Designing a minibinder against the toxin RelE

Our target is the bacterial addiction module toxin RelE.

Here is its sequence: MKSRQLAELFAQLADGESLGMPISRPMPVVEHGVHELRVKDRTGQYRIFYFTKKADAILIFHFFKKKTQETPKQEIETAKNRLKEML

And here is the starting binder: MKKKKSKTKPKIIEPIKDKDKSIIIIDLKGLSPDEFEDIVLSFGKFLTSSKNKKLEMDVFFKKKGKIGAYLIIRSKKPLKELLKKVRKILKQ

The predicted pose of the binder on its target:
């Protein structure tokens, strides 16, 4: 299933559409408007945090490799700090 | 049928130093969807390696139907070192 390319997904978001499970899910523990995108290729499974509440942009601000089912607390804290630096 | 890469290359814009960080902005405008994905994933994977954990990456994707995407790399590394690594990933 799926084969939608990353550029197509972000173009959809830029047009005001939302992405849903299973490819994207909300991550309000980081901040309201933050979501986690699932990305997979031959080298592994990755997660991307993106933020939709900027008026003029979708901000992609955190990228990490999936090692466990749950998002590690360290990744959440890193994401919070990075987003705070960017507003 | 077209099978060639876009003739537009990612362009490095205004490599600068801001406070104690080197900043490189890469303009991704005009890239095909495949090229955009390849570059974003290549830099994402680069950042997850243990040697580069202190590097930060942001991608801004403009809304309102404008095709504009910028990849921003920030690092405490000296700008010249950072540029060398970035150009290698971009194959420039």
């Amino acid at each position: 299933m799926k084969s939608r390319q990353l550029a197509e997904l972000f173009a959809q978001l830029a047009d005001g559409e939302s992405l849903g499970m299973p490819i994207s899910r909300p991550m309000p523990v980081v901040e309201h408007g933050v979501h986690e995108l699932r990305v997979k290729d031959r080298t592994g499974q990755y997660r991307i945090f993106y933020f939709t509440k900027k008026a003029d942009a979708i901000l992609i601000f955190h990228f990490f490799k999936k090692k466990t089912q749950e998002t590690p607390k360290q990744e959440i804290e890193t994401a919070k700090n990075r987003l705070k630096e960017m507003l | 049928m077209k099978k060639k890469k876009s003739k537009t290359k990612p362009k490095i814009i205004e490599p600068i130093k801001d406070k104690d960080k080197s900043i490189i902005i890469i303009d991704l405008k005009g890239l095909s969807p495949d090229e955009f994905e390849d570059i974003v994933l290549s830099f994402g994977k680069f950042l997850t390696s243990s040697k580069n954990k202190k590097l930060e990456m942001d991608v801004f994707f403009k809304k309102k139907g404008k095709i504009g995407a910028y990849l921003i790399i920030r690092s405490k590394k000296p700008l010249k070192e950072l540029l060398k690594k970035v150009r290698k990933i971009l194959k420039q």

Every structure and outcome we discuss is computed, not measured, with each effect judged by comparing how predicted interfaces score.

We begin with K45M, in the binder's first helix, and it scores below the starting design, our incumbent. Lys45 forms a salt bridge with the target's Asp41, hydrogen-bonds to its Thr43 and rests against its Tyr46. With methionine, the binder can no longer be placed reliably. Methionine is similarly long but uncharged, so the charged tip is probably what this polar patch needs.

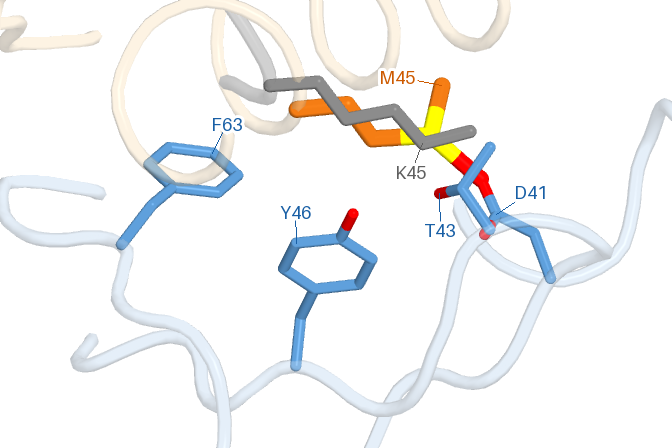
K45M is shown with the old side chain in gray, the new one in orange, and target residues Asp41, Thr43, Tyr46 and Phe63 in blue. These views use one predicted model apiece and draw its polar contacts as dashes; some don't hold up in repeat predictions, and the text doesn't count them.

Step two, E37P+K63R, scores about level with the incumbent, so we keep neither mutation. In the helix, Glu37 hydrogen-bonds to the backbone of target Leu6; proline gives up that bond but lies against target Ser3, Leu6, Ala7 and Phe10. In a binder loop, Arg63 preserves lysine's bonds to the backbone of target Thr52 and Asp56, but loses the one to Lys54. Gains and losses may simply cancel.

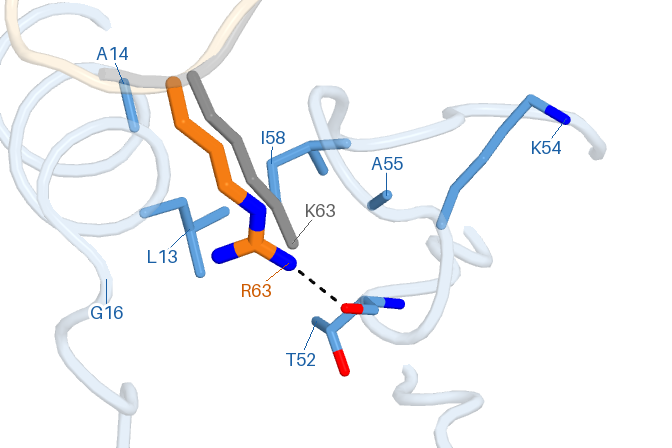
K63R is shown among target residues including Thr52, Lys54, Ala55 and Ile58.

Next comes F60L+K62S, in the binder's fourth strand. The score hardly moves, and the incumbent stays. Leucine maintains Phe60's contact with target Leu59 and also reaches target Lys54, which suggests that an aromatic ring is dispensable here. Binder position 62 only grazes the target, whether it holds lysine or serine.

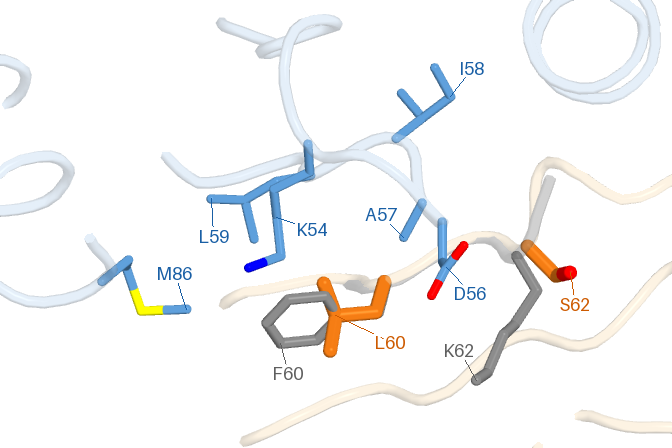
F60L+K62S is shown beside target residues including Lys54, Asp56, Ala57 and Leu59.

Step four, K45I+K63D, scores far below the incumbent. Isoleucine cannot make Lys45's salt bridge to target Asp41, and aspartate lacks the reach and the amino group that Lys63 offers the backbone of target Thr52 and Lys54. No dependable arrangement of the complex emerges. Either loss could hurt, and we cannot divide the blame.

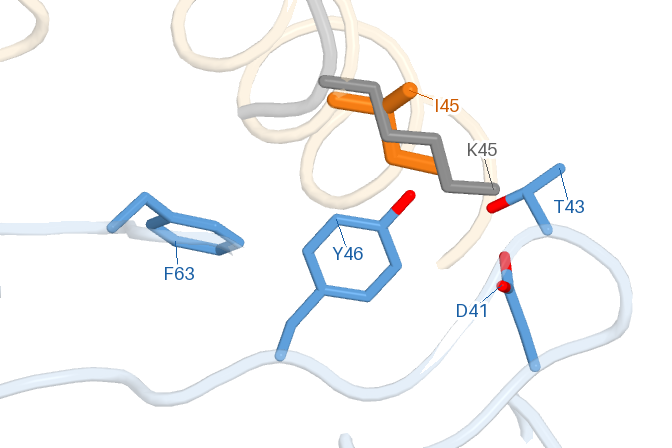
K45I is shown with target residues Asp41, Thr43, Tyr46 and Phe63.

With M57A, in the fourth strand, the design falls below the incumbent. Met57 hydrogen-bonds to target Arg82 through its backbone, something alanine could also do, yet the binder's placement becomes uncertain. That contact therefore doesn't explain the result. Perhaps the larger side chain helps hold the strand in position.

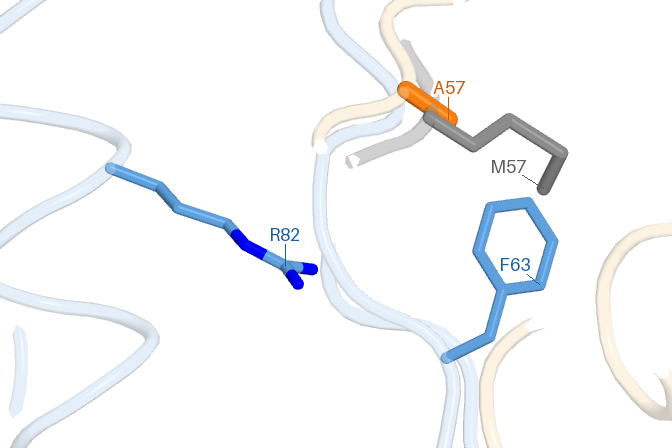
M57A is shown near target residues Phe63 and Arg82.

Step six, V59M, roughly ties with the incumbent and is not carried forward. Val59 pairs backbone to backbone with target Ile60, joining the binder's fourth strand to a target strand, and also packs against that residue. Methionine does both too, so its extra length seems to add little.

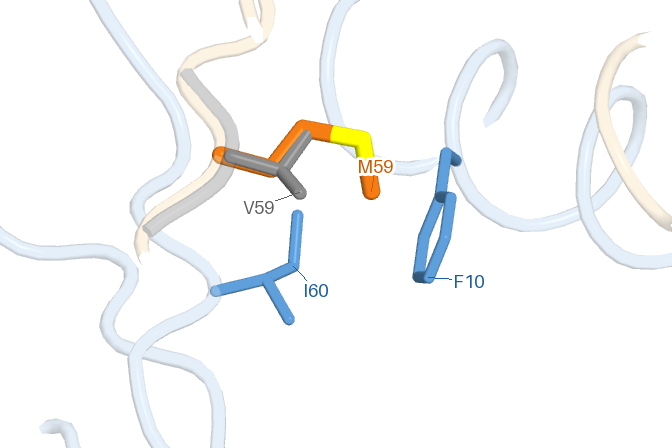
V59M is shown with target residues Phe10 and Ile60.

Back in the helix, L41G scores far below the incumbent. The binder's Leu41 nestles against target Val39 and Phe63, and with glycine the prediction settles on no convincing complex. Glycine removes the hydrophobic side chain and also tends to destabilize helices, so both effects may contribute.

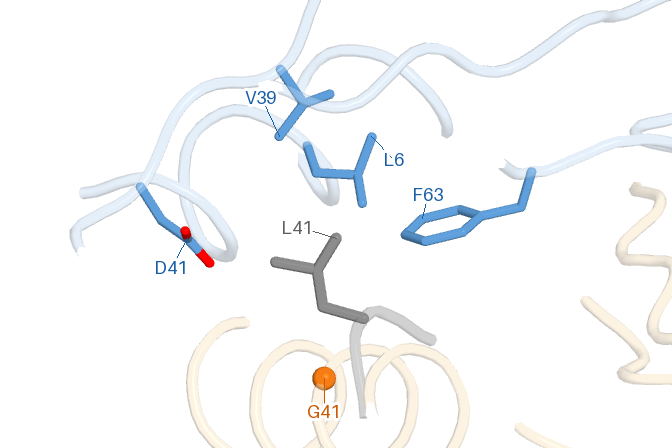
L41G is shown with target residues Leu6, Val39, Asp41 and Phe63.

Step eight is L47Y, in the same helix. It scores above the incumbent and takes its place. Neither leucine nor tyrosine touches the target consistently in this comparison, and the new contact lies elsewhere, between binder Asp34 and target Arg4. The contacts offer no clear explanation, but Tyr47 is carried forward.

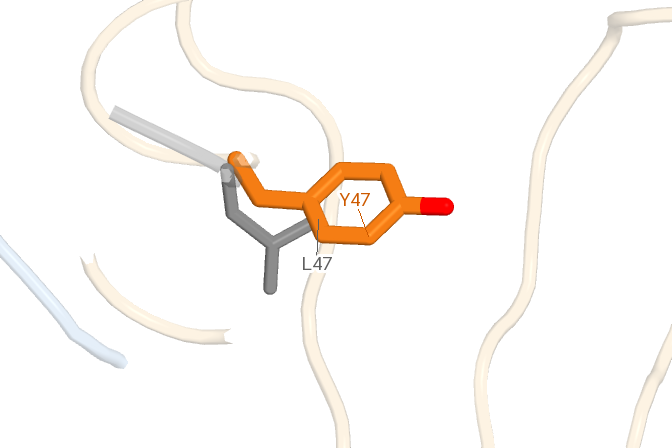
L47Y is shown with no target residue close enough to be drawn.

L55M, in the fourth strand, scores much the same as this new incumbent and is set aside. Leucine and methionine both merely brush target Arg82. Exchanging similar hydrophobic side chains at the fringe of the interface apparently changes little.

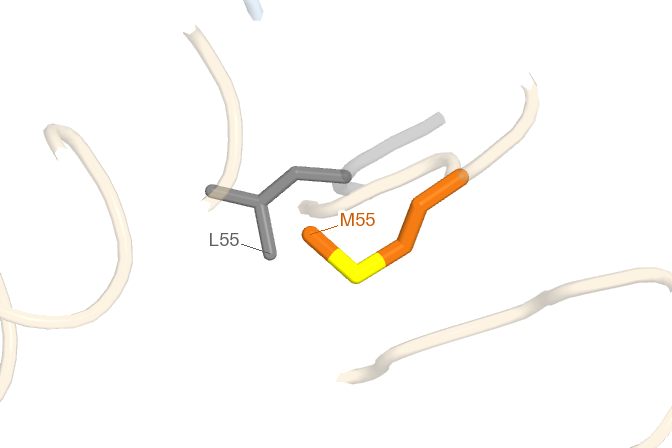
L55M is shown with the old binder laid onto the new pose and no target residue near enough to draw.

Step ten, F61I, scores far above the incumbent and replaces it. On the binder's fourth strand, Phe61 leans on target Phe10 and Ala14. Isoleucine keeps Phe10, trades Ala14 for target Ile60, and makes a backbone hydrogen bond with target Ile58, a bond seen in the starting design but not after L47Y. Isoleucine branches at its beta carbon, a shape that favors strands, so it plausibly steadies the pairing while fitting the hydrophobic surface.

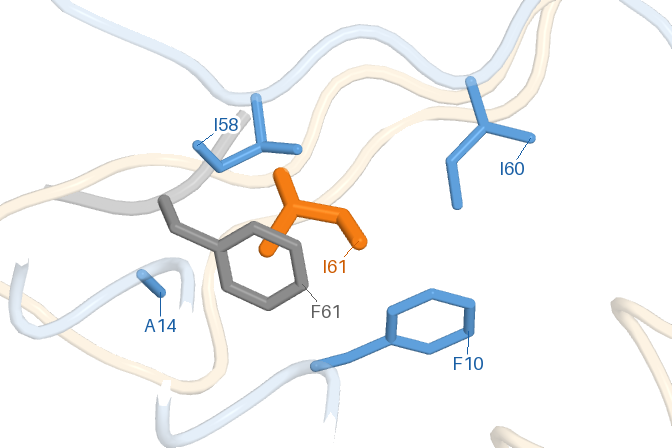
F61I is shown with target residues Phe10, Ala14, Ile58 and Ile60, the old binder laid onto the new pose.

Next door, F60E lands far below the incumbent, which now carries Tyr47 and Ile61. The binder's Phe60 lies across target Lys54, Ala57 and Leu59. Glutamate gains a salt bridge with Lys54 but loses Leu59. Recall that leucine kept that contact and was tolerated in step three. Hydrophobic cover here appears to be worth more than a new charge pair.

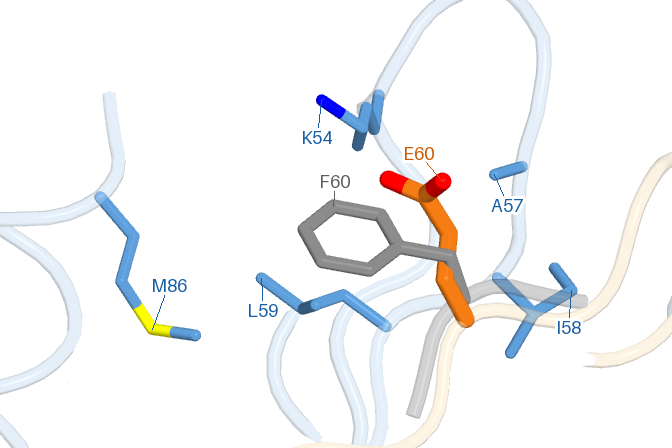
F60E is shown among target residues including Lys54, Ala57 and Leu59.

In step twelve, K63I scores far below the incumbent. Lys63 ties the binder's loop to the backbone of target Thr52, Lys54 and Asp56. Isoleucine instead sits against target Phe10, Ala14 and Ile60 and pairs with Ile58, and the binder shifts. Its Tyr47, which in the incumbent now touches target His62 and Phe63, loses both. A hydrophobic residue at 63 may draw the strand out of register, whereas arginine, long and positive like lysine, kept much of the original anchoring.

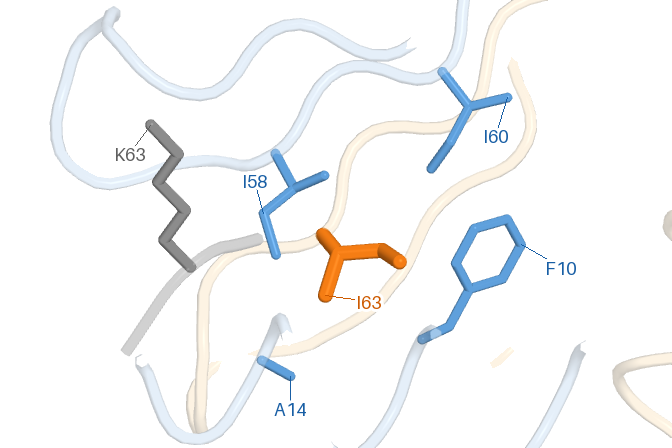
K63I is shown with target residues Phe10, Ala14, Ile58 and Ile60, the old binder laid onto the new pose.

We return to the helix with E37L, and the score drops far below the incumbent's. Glu37 here hydrogen-bonds to the backbone of target Leu6 and Ala7, at the start of a target helix, where exposed amide groups welcome a carboxylate. Leucine touches target Ser3 and Leu6 but cannot accept those bonds, which probably explains the loss. Proline was tolerated without them, though its broader packing, or the accompanying mutation, may have compensated.

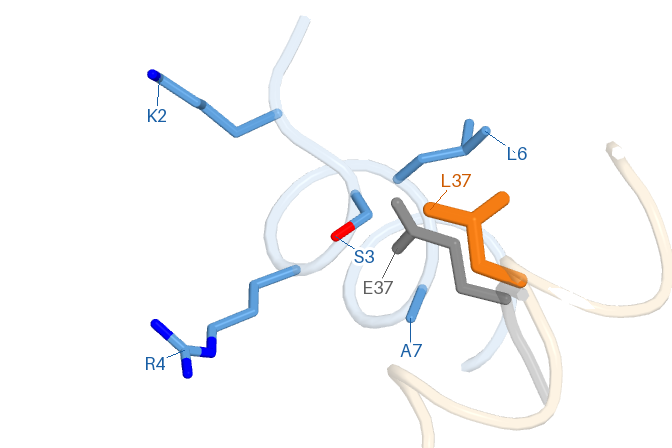
E37L is shown near target residues including Ser3, Leu6 and Ala7.

Step fourteen, I61V, scores on a par with the incumbent, so Ile61 stays. Valine no longer reaches target Ile60, but retains the contact with target Phe10 and the backbone bond to Ile58. It is also beta-branched, which supports the idea that shape matters at this strand position.

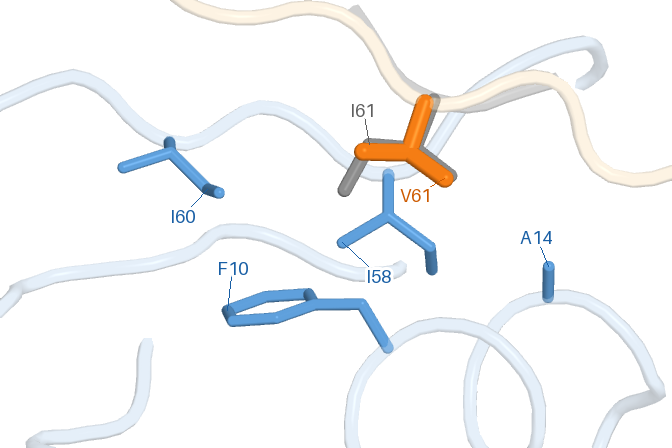
I61V is shown with target residues Phe10, Ala14, Ile58 and Ile60.

The pair G44L+E56Q comes in below the incumbent. In the helix, Gly44 scarcely meets target Phe63, while leucine packs against both it and target Tyr46. However, binder Lys45 loses its contacts with target Thr43 and Tyr46, and binder Tyr47 loses its hydrogen bond to target His62. On the strand, glutamine removes a like-charge encounter with target Glu85 but largely lets go of target Arg82. The leucine may crowd its neighbors, though we cannot separate the two mutations.

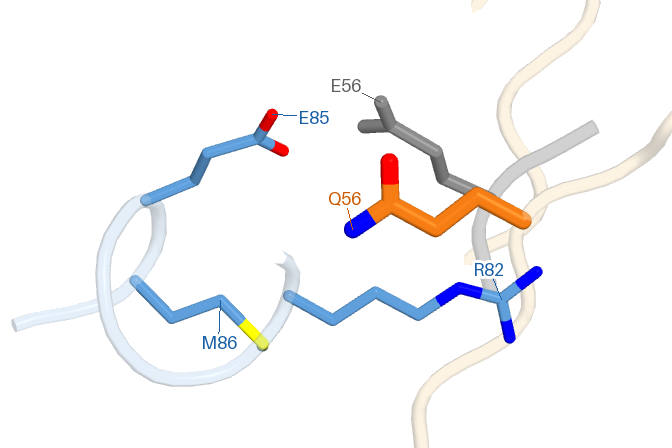
E56Q is shown with target residues Arg82, Glu85 and Met86.

Step sixteen is I61L, which scores below the incumbent. Leucine keeps target Phe10 and the backbone bond to Ile58, but packs against target Ala14 and Ile58 in place of Ile60. Meanwhile, binder Phe60 loses touch with target Ala57. Isoleucine and valine thus fare better here than leucine and phenylalanine, so beta branching looks more important than bulk.

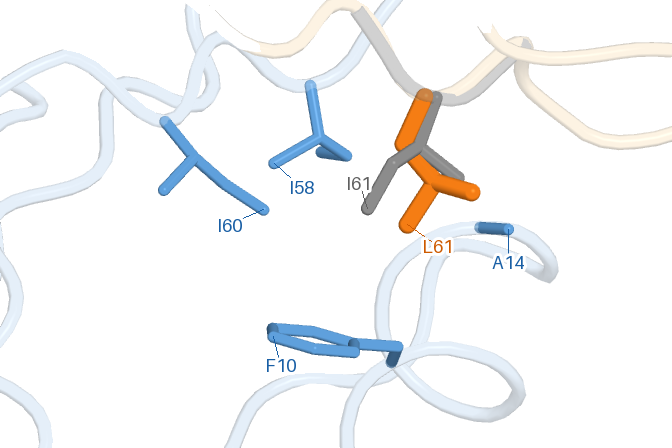
I61L is shown with target residues Phe10, Ala14, Ile58 and Ile60.

Step seventeen, E37D+V59I, scores above the incumbent, and both mutations are kept. In the helix, aspartate preserves glutamate's hydrogen bonds to the backbone of target Leu6 and Ala7 and adds contact with Gln5. On the strand, isoleucine preserves valine's pairing and packing with target Ile60 and also reaches target Phe63. The binder's Asp34, Phe36 and Val40 gain contacts with target Gln5, Ala7 and Leu6, respectively. A shorter acid may draw the helix closer while the larger branched residue fills space, but neither can be credited alone.

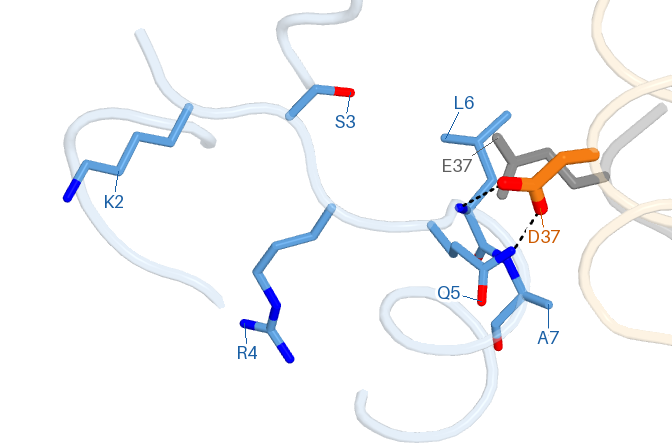
E37D is shown near target residues including Gln5, Leu6 and Ala7.

That gives us the best design overall, E37D+L47Y+V59I+F61I. It scores far above the starting binder, and its interface is predicted with confidence.

Here is its sequence: MKKKKSKTKPKIIEPIKDKDKSIIIIDLKGLSPDEFDDIVLSFGKFYTSSKNKKLEMDIFIKKKGKIGAYLIIRSKKPLKELLKKVRKILKQ

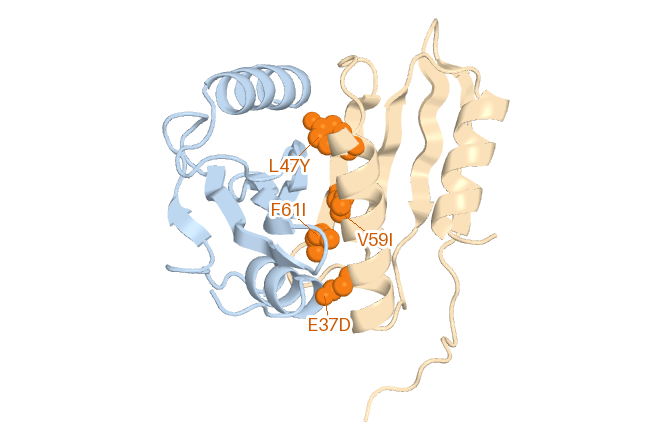
The whole final complex is shown with the target in pale blue, the binder in pale orange, and the side chains that differ from the start as orange spheres.

So what does RelE want from a binder? The predictions favor a strand that pairs with the backbone of target Ile58 and Ile60 and presents hydrophobic side chains. Binder position 61 does best with beta-branched isoleucine or valine. Position 60 suits phenylalanine and appears to tolerate leucine, while 59 accepts valine or methionine and holds isoleucine in the best design. Met57 is worth keeping, and Asp58 supplies a salt bridge to target Arg82. Just past the strand, a long, positive side chain at 63 is favored for gripping the backbone of the target's loop.

Along the binder's helix, the predictions favor an acid at 37 facing the backbone of target Leu6 and Ala7, leucine at 41 for hydrophobic packing, and lysine at 45 opposite target Asp41. They also prefer tyrosine at 47, which meets target His62 and Phe63 in the final model.

They argue against stripping positions 41 or 57 down to tiny residues, putting a negative charge at 60, or using leucine or phenylalanine at 61. They also disfavor replacing the polar anchors with greasy side chains, such as leucine at 37, methionine at 45 or isoleucine at 63. The best predicted binding comes from well-shaped hydrophobic packing with those polar anchors intact.